The target is a response regulator transcription factor from Streptomyces.

Target sequence (residues cited without a prefix): MRRTGELTPAERDVLCLLGAGLSNAEIADQLYLSAGTVKAHISRILTRTGCATRVQAAVLAHEAGLLTNRWALP

Starting antibody Fv (heavy chain H: and light chain L:, each numbered sequentially): VH: EVQLVESGGGLVRPGRSLRLSCTVSGFGMSALFMSWVRQAPGKGLEWISFILMKAFGGTKEYAASVKGRFTISRDDSKNIAYLQMNSLKTEDTAVYYCTRLLIRMGSGVPQPYIRVWGQGTTVTVSS VL: DIQMTQSPSSLSASVGDRVTITCRTSQDISNYLAWYQQKPGKAPKLLIFDADTLHTGVPSRFSGSGSGTVFTLTISSLQPEDFAAYYCQQGYGVPITFGQGTRLEIK

Modelled complex:
């Protein structure tokens, strides 16, 4: 089962930065979103991935390779 | 709010080296993607380098015009980014801007914009 | 590399005029285009990103449009403070590239 496969592109970006250890304010600033929007994305990420906590989602981001495969440039 | 202040510019002879510094304030630098852009006198903008967050492997990219001669780096504990410029040429004469990137990842490939610009530091390479 | 061509290279216009600057790209960049304004002696500043999204504090007389390979920046009623150089920038790929710039002079 692909736990991250159902996420929208915006949700994947939020999950990547959450996995990088950024706060909601830092994520909002990096993605040009409101803090409320970031919070809503995190809530949807938790639901869609079956994670109960932010820490679990951060671990998932690392296990899914989102921080390395996605940001590696040619 | 993120603020960027460049330093280290000056007059230097061709073939020599110079290191530019960019001091970052506001958010901690570990949460930022950093870049350098230059502008020769009377000319347009030329991107020269970026460096990703350490959490993303710290990947560095360079424009062809500077690759092999310039090195971008970051010291997140000090909130300073650097541009080491070796083998300087007269064509490197420019105002150098430290910049902060906004990166979109909608397609899985980083797609950078320049969100914040410093005020620039002038490098003049002349005999 | 993605080539960025702006037109016109320079433009004179009167206060109150509607001004349009075009940026053409050598390949499809979706909507990943930004516009920057640079006043004489100053650092550039971000006006628009994602082709049509105004950055915080940019006056509403500025607007952007386009996708794919053709993009426009429009100033609906030109003001004296809009005298500047304007640059488009693709945010699609590496190396990051800019248009050659458009100088806007007020008559």
């Amino acid at each position: 089962m692909r736990r991250t496969g159902e996420l929208t592109p915006a949700e994947r970006d939020v999950l990547c930065l959450l996995g990088a250890g950024l706060s909601n304010a830092e994520i909002a600033d990096q993605l040009y979103l409101s803090a409320g929007t970031v919070k809503a994305h995190i809530s949807r990420i938790l639901t869609r991935t079956g994670c109960a906590t932010r820490v679990q989602a951060a671990v998932l981001a690392h296990e899914a390779g989102l921080l390395t495969n996605r940001w590696a440039l040619p | 709010e993120v603020q960027l202040v460049e330093s280290g510019g000056g007059l230097v002879r061709p073939g020599r080296s110079l290191r530019l510094s960019c001091t970052v304030s506001g958010f901690g630098m570990s949460a930022l993607f950093m870049s350098w852009v230059r502008q020769a006198p009377g000319k347009g903008l030329e991107w020269i380098s970026f460096i990703l967050m350490k959490a993303f492997g710290g990947t560095k990219e360079y424009a062809a015009s500077v690759k092999g001669r310039f090195t971008i780096s970051r010291d997140d504990s000090k909130n300073i980014a650097y541009l080491q410029m070796n083998s300087l040429k007269t064509e490197d004469t420019a105002v150098y801007y430290c910049t902060r990137l906004l990166i979109r990842m909608g397609s899985g490939v980083p797609q950078p914009y320049i969100r914040v610009w410093g005020q620039g530091t002038t490098v003049t390479v002349s005999s | 590399d993605i080539q960025m061509t702006q037109s016109p290279s320079s433009l004179s216009a009167s206060v109150g005029d509607r001004v349009t600057i075009t940026c053409r790209t050598s390949q499809d960049i979706s909507n990943y285009l930004a516009w920057y304004q640079q006043k004489p002696g100053k650092a550039p500043k971000l006006l628009i990103f994602d082709a049509d999204t105004l950055h915080t504090g940019v006056p509403s007389r500025f607007s952007g449009s386009g996708s794919g390979t053709v993009f426009t920046l429009t100033i609906s009623s030109l003001q004296p403070e809009d005298f500047a150089a304007y640059y488009c920038q693709q945010g699609y790929g590496v190396p990051i590239t800019f248009g050659q710039g458009t100088r806007l002079e007020i008559k």

All structures and binding outcomes described here are computed, not measured.

For this binder, H:M53S is predicted to hinder binding severely. In the starting design, which serves as the template, H:M53 of CDR-H2 rests against the target's L22. Serine is short and polar, so it plausibly leaves that leucine without a hydrophobic partner. The variant cannot be placed reliably on the target, however, and its contacts are unknown. The template is unchanged.

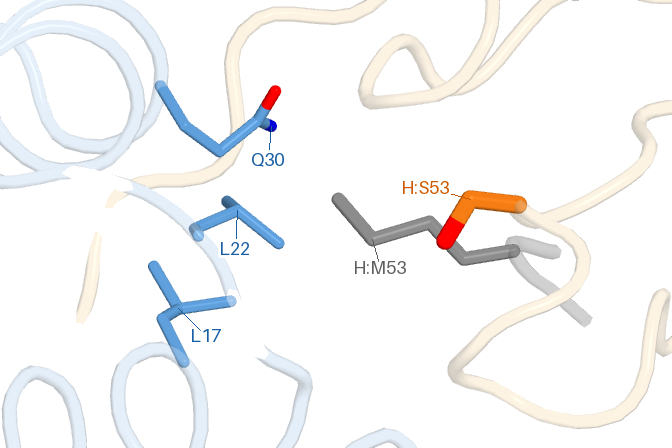
H:M53S near target L17, L22 and Q30, with the old side chain gray, the new one orange and target residues blue. Each close-up shows one of several predicted models, with close polar atoms joined by dashes; the description keeps to bonds found in a majority of the models.

The next design carries H:F27K+H:T59Y and is predicted to bind more strongly than the template. In CDR-H1, H:F27 lies against the acidic E26 and D29; lysine offers a complementary charge and forms a salt bridge with D29. In CDR-H2, H:T59 has no lasting contact, whereas the longer tyrosine reaches W71 and A72 and hydrogen bonds to the W71 backbone. Elsewhere, L:H55 gains a hydrogen bond to Y32. Either substitution could account for the improvement, and both enter the template.

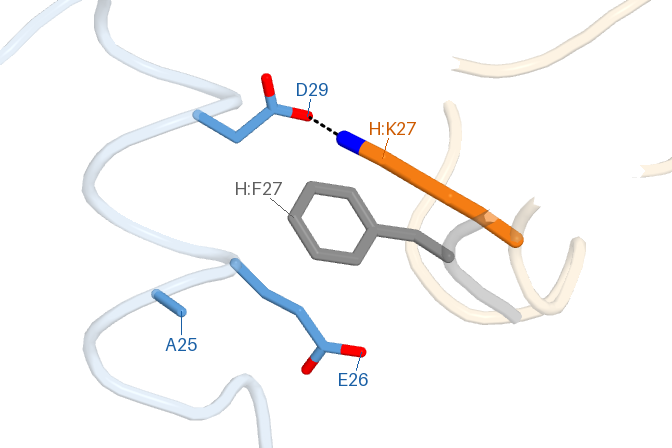
H:F27K beside target A25, E26 and D29.

The H:R115K variant is expected to bind the target more tightly than the template. The CDR-H3 arginine forms a salt bridge with D29, hydrogen bonds to its backbone and leans on Y32. Lysine keeps only the salt bridge, and H:Y59 also loses its packing against A72. A positive charge seems sufficient here, but the contacts do not explain the gain. H:K115 is carried forward.

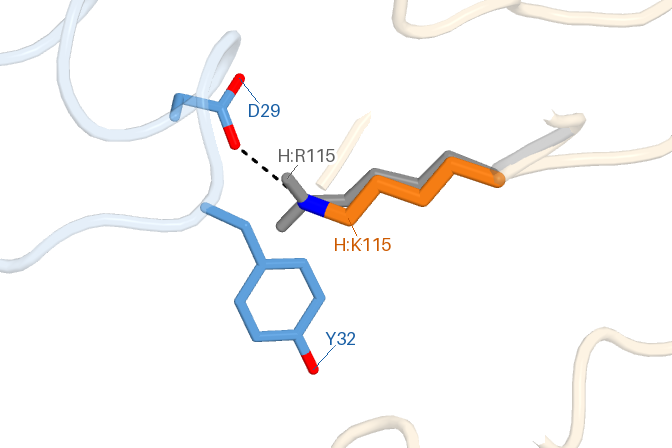
H:R115K with target D29 and Y32.

In this binder, H:M105A+H:P110L greatly weakens predicted binding. Both positions lie in CDR-H3. The backbone of H:M105 hydrogen bonds to D13, while alanine loses that bond and settles against L31 and L33. H:P110 sits against W71 and L73, which leucine only grazes. New hydrogen bonds from H:I103 to Q30 and from H:R104 to L31 suggest that the loop rearranges, perhaps at the price of its hold on D13. The template stands.

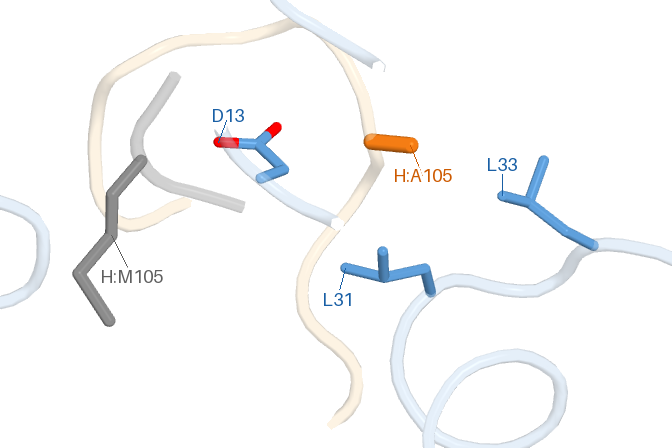
H:M105A with target D13, L31 and L33, the old binder overlaid on the new pose.

With H:Y59T+L:H55E, the binder is computed to bind more weakly than the template. H:Y59 only brushes L73 in the current template, and threonine makes no stable contact. In CDR-L2, L:H55 lies against Y32 and hydrogen bonds to it, but glutamate scarcely reaches it. The neighboring L:T56 also loses its hydrogen bonds to Y32, and H:K115 its salt bridge to D29. A loosened grip around Y32 is a likely contributor. Neither substitution is kept.

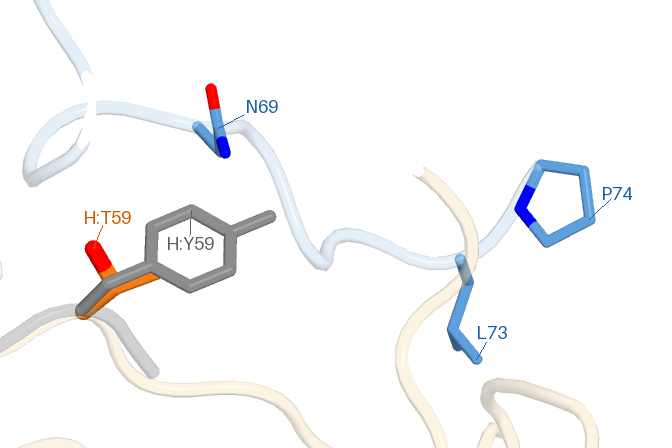
H:Y59T near target N69, L73 and P74.

The H:S107A+L:F49P variant is expected to bind far less tightly than the template. In CDR-H3, alanine gives up only a glancing contact between H:S107 and P9. The framework residue L:F49 lies against Y32, as does the proline, but L:T56 loses a hydrogen bond to that tyrosine. Proline restricts the backbone and lacks an amide hydrogen, so it may distort the approach to CDR-L2 while still touching the target. The design is set aside.

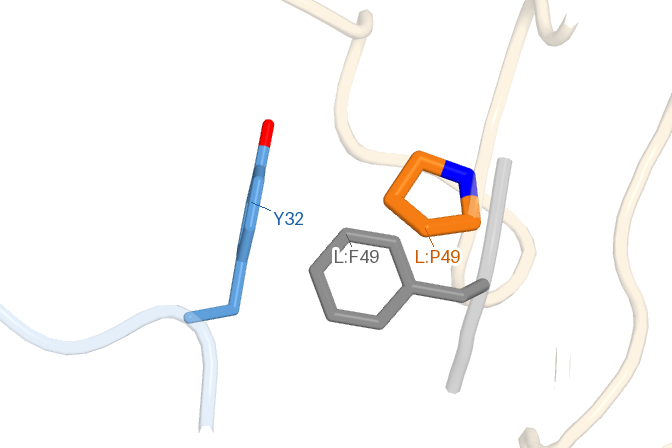
L:F49P beside target Y32.

For this binder, H:Y59R+L:F49D is predicted to hinder binding. Arginine trades the faint contact of H:Y59 with L73 for packing against N69. Aspartate abandons the contact that L:F49 makes with Y32, and the hydrogen bonds from L:H55 and L:T56 to Y32 disappear too. A small charged group is probably a poor replacement for an aromatic ring beside this tyrosine, although the two substitutions cannot be separated. The template is retained.

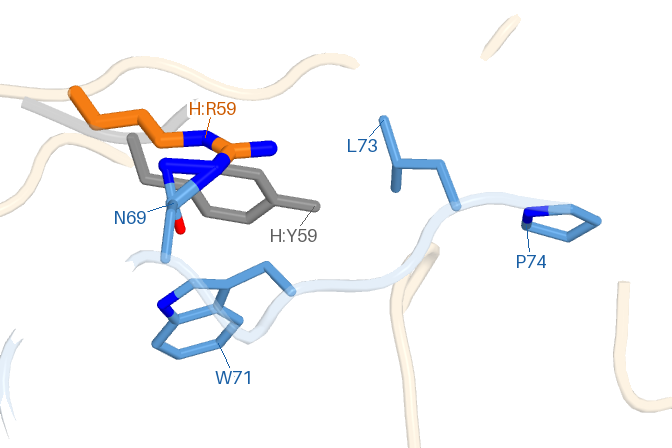
H:Y59R with target N69, W71, L73 and P74.

The design with H:F50L+H:R104P is modelled as binding much more weakly than the template. In CDR-H2, leucine picks up a contact with L73 that H:F50 lacks. In CDR-H3, H:R104 skims D13 and L31, and proline skims Q30 and L31. The more telling change may be next door, where H:M105 loses its backbone hydrogen bond to D13, as if proline had reshaped the loop. Both substitutions are dropped.

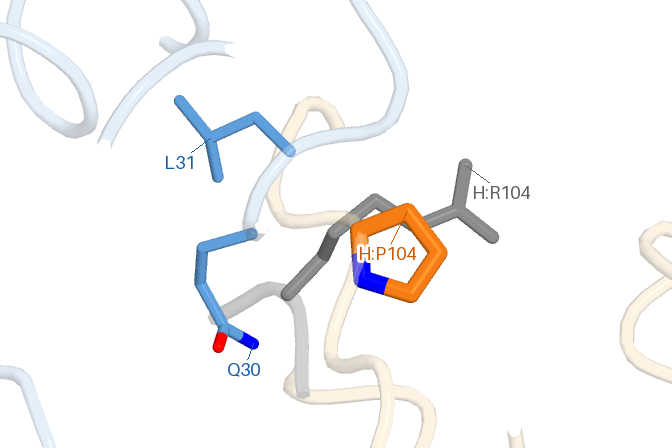
H:R104P with target Q30 and L31, the old binder overlaid on the new pose.

The H:A31D+L:L54V variant is expected to bind less tightly than the template. H:A31 of CDR-H1 fits against L22 and E26. Aspartate still meets L22 but brings a negative charge close to E26, where repulsion is likely. In CDR-L2, valine loses the marginal contact of L:L54 with Y32, which may add to the cost. The template stays as it is.

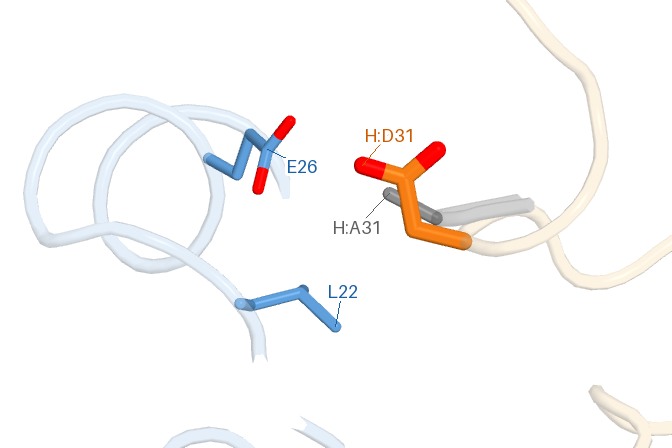
H:A31D beside target L22 and E26.

In this binder, H:F56M+H:Y59S is predicted to be roughly binding-neutral. H:F56 of CDR-H2 covers a hydrophobic patch formed by C16, L17, A20 and L67, which methionine touches only lightly. Serine replaces the slight contact of H:Y59 with L73 by a hydrogen bond to N69. The new bond may offset looser packing, or both changes may simply be mild. With no clear gain, neither is adopted.

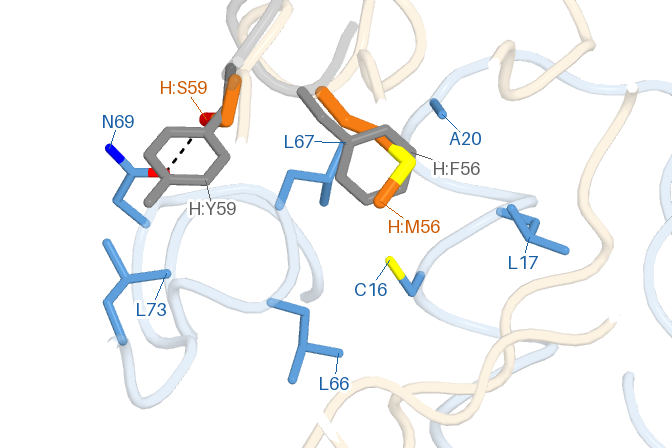
H:F56M+H:Y59S with target C16, L17, A20, L66, L67, N69 and L73.

Carrying H:A31G+H:Y59L, the binder is computed to bind more weakly than the template. Glycine removes the methyl group that H:A31 sets against L22 and E26, leaving faint contacts with L22 and Q30. Leucine at H:59 grazes W71 and A72 instead of L73. Lost packing and a more flexible CDR-H1 could explain the decline, though L:H55 and L:T56 also lose their hydrogen bonds to Y32. The template is unchanged.

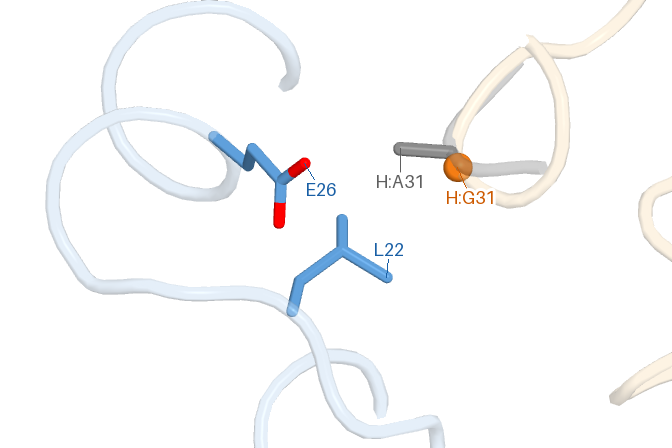
H:A31G beside target L22 and E26.

The H:L102E+H:P110K variant is expected to bind far less tightly than the template. Within CDR-H3, H:L102 rests on Q30, and H:P110 on W71 and L73. Charged groups are costly to remove from water and may suit these packing sites poorly. No dependable model of this complex emerges, so that explanation is tentative. Neither substitution is kept.

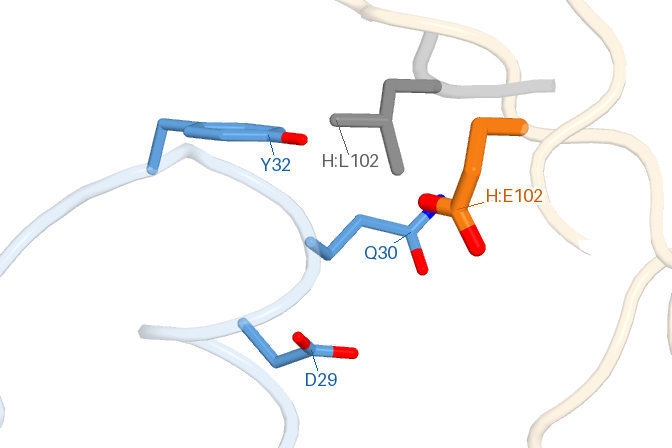
H:L102E near target D29, Q30 and Y32.

For this binder, H:R100S leaves predicted binding about the same. The CDR-H3 arginine forms a salt bridge with D29 and a hydrogen bond with Q30, and serine makes neither. H:K115 loses its salt bridge as well, while new packing appears between H:K27 and D29 and between H:F33 and L17. These adjustments may compensate, or the arginine's bonds may be worth little more than the contacts with water they replace. The template keeps H:R100.

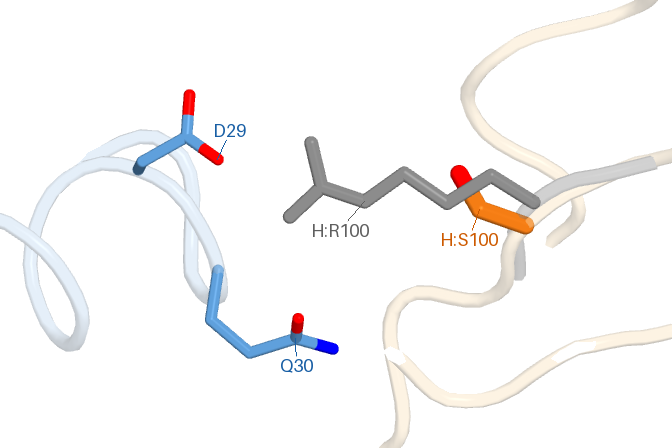
H:R100S with target D29 and Q30.

The design with H:P110L+L:H55Y is predicted to bind more strongly than the template. Leucine keeps the proline's contact with W71 but not with L73. Tyrosine lies against Y32 without the histidine's hydrogen bond. Meanwhile, H:R104 and H:K115 gain hydrogen bonds to the backbones of L31 and D29, respectively. Larger side chains may fit the target's aromatic rings better, though neither can be credited alone. H:P110L is evidently tolerable here, which points to H:M105A, or to that pairing, as the earlier problem. H:L110 and L:Y55 join the template.

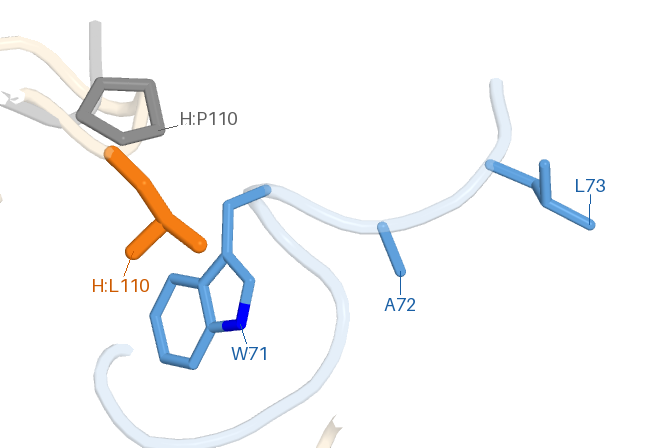
H:P110L with target W71, A72 and L73.

The H:M53I+L:F49W variant is expected to bind less tightly than this new template. Where H:M53 lies against L22, isoleucine only brushes A20 and L22. Tryptophan preserves the contact of L:F49 with Y32, but H:R104 loses its hydrogen bond to L31. The branched isoleucine may lack methionine's reach, in keeping with the serine result, although the bulk of tryptophan could also contribute. The design is set aside.

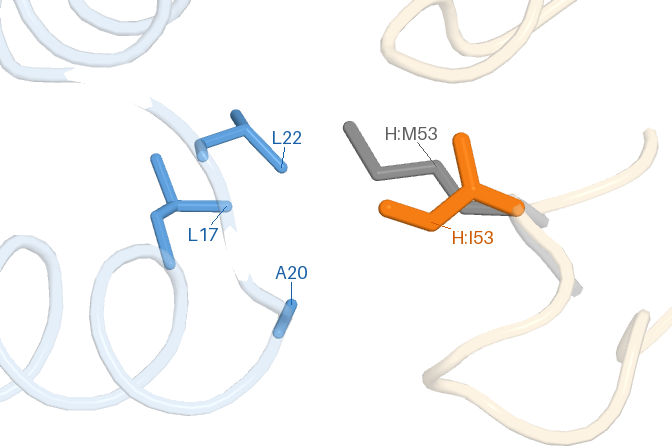
H:M53I near target L17, A20 and L22.

In this binder, H:L101P+H:L102T sharply reduces predicted binding. The backbone of H:L101 in CDR-H3 hydrogen bonds to Q30, and proline loses that bond. H:L102 lightly touches Q30, L31 and Y32, while threonine grazes only Q30. The bond from H:R104 to L31 also goes, although H:S107 gains one to D13. A disturbed loop backbone seems a likely cause. The template stands.

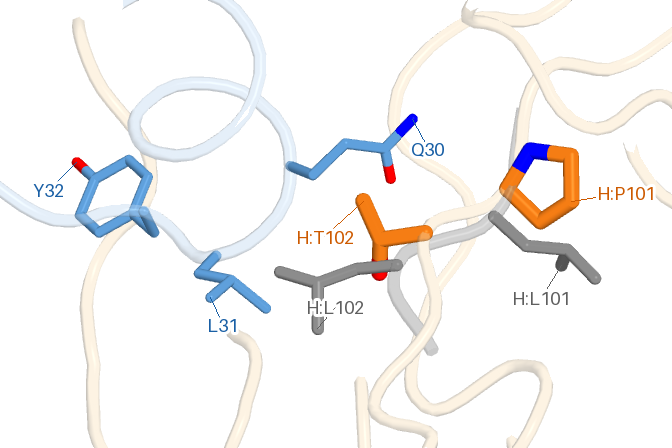
H:L101P+H:L102T with target Q30, L31 and Y32.

With H:F56P+H:L102F, the binder is computed to bind much more weakly than the template. H:F56 spans C16, L17, A20, L67 and W71, of which proline retains only L67. Phenylalanine at H:102 meets Y32 more fully than leucine does, but the binder shifts on the target. H:A55 leaves A20, and H:M105 and H:G106 lose backbone hydrogen bonds to D13 and R12, respectively. Uncovering the hydrophobic patch plausibly drives the loss, though the added ring may also displace the binder. Both substitutions are dropped.

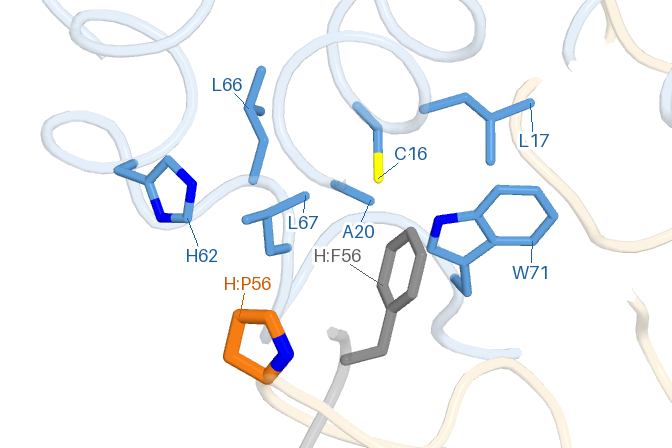
H:F56P with target C16, L17, A20, H62, L66, L67 and W71.

The H:R100E variant is expected to bind about as well as the template. Glutamate gives up the arginine's salt bridge to D29 and hydrogen bond to Q30, and places its own negative charge near D29. H:E1 is no longer close to D29, which may offer some relief. Together with the serine result, this suggests that H:R100 contributes little despite its favorable-looking contacts. The template keeps the arginine.

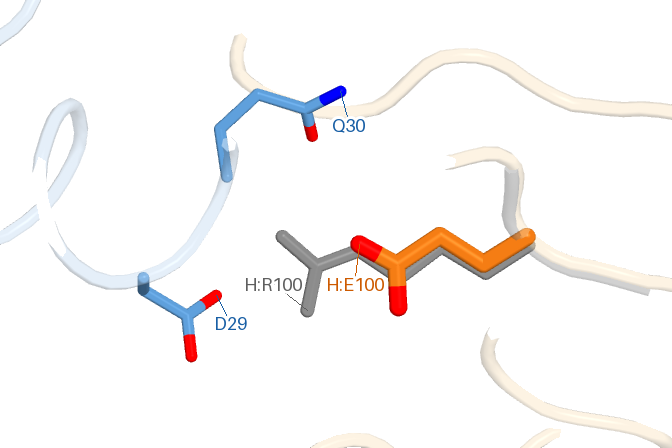
H:R100E with target D29 and Q30.

The best design overall is therefore H:F27K+H:T59Y+H:P110L+H:R115K+L:H55Y. It is predicted to bind far better than the starting antibody, and its interface is modelled with confidence.

Final sequence: VH: EVQLVESGGGLVRPGRSLRLSCTVSGKGMSALFMSWVRQAPGKGLEWISFILMKAFGGYKEYAASVKGRFTISRDDSKNIAYLQMNSLKTEDTAVYYCTRLLIRMGSGVLQPYIKVWGQGTTVTVSS VL: DIQMTQSPSSLSASVGDRVTITCRTSQDISNYLAWYQQKPGKAPKLLIFDADTLYTGVPSRFSGSGSGTVFTLTISSLQPEDFAAYYCQQGYGVPITFGQGTRLEIK

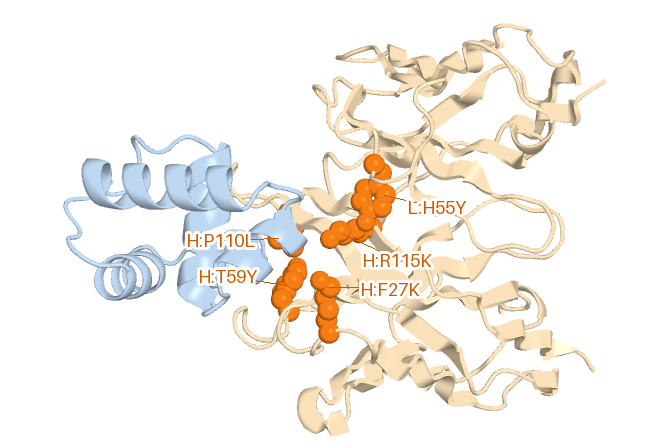
The whole final complex, with the target pale blue, the binder pale orange and side chains that differ from the start as orange spheres.

Against this target, the predictions favor nonpolar cover for the hydrophobic surfaces. That means a long, flexible side chain at H:53 against L22, a small uncharged one such as alanine at H:31, and a large hydrophobic one at H:56 over C16, L17, A20 and L67, where methionine appears tolerable alongside H:Y59S. In the best design, H:L52, H:F56, H:Y59 and H:L110 all meet W71. Near the acidic D29, the predictions favor lysine at H:115 and, on paired evidence, at H:27, whereas H:100 accepts a positive, neutral or negative side chain.

They also favor aromatic residues at L:49 and L:55 around Y32, with phenylalanine and tyrosine the best combination seen and the hydrogen bonds from L:T56 intact. CDR-H3 fares best when its backbone keeps its bonds to R12, D13 and Q30 through H:G106, H:M105 and H:L101.

The clearest substitution to avoid is serine at H:53. Other warnings come from paired substitutions and are less certain: aspartate or glycine at H:31, acidic residues beside Y32, alanine at H:105, and charges at H:102 and H:110. Every design that introduces a proline, whether at H:56, H:101, H:104 or L:49, is predicted to bind far more weakly.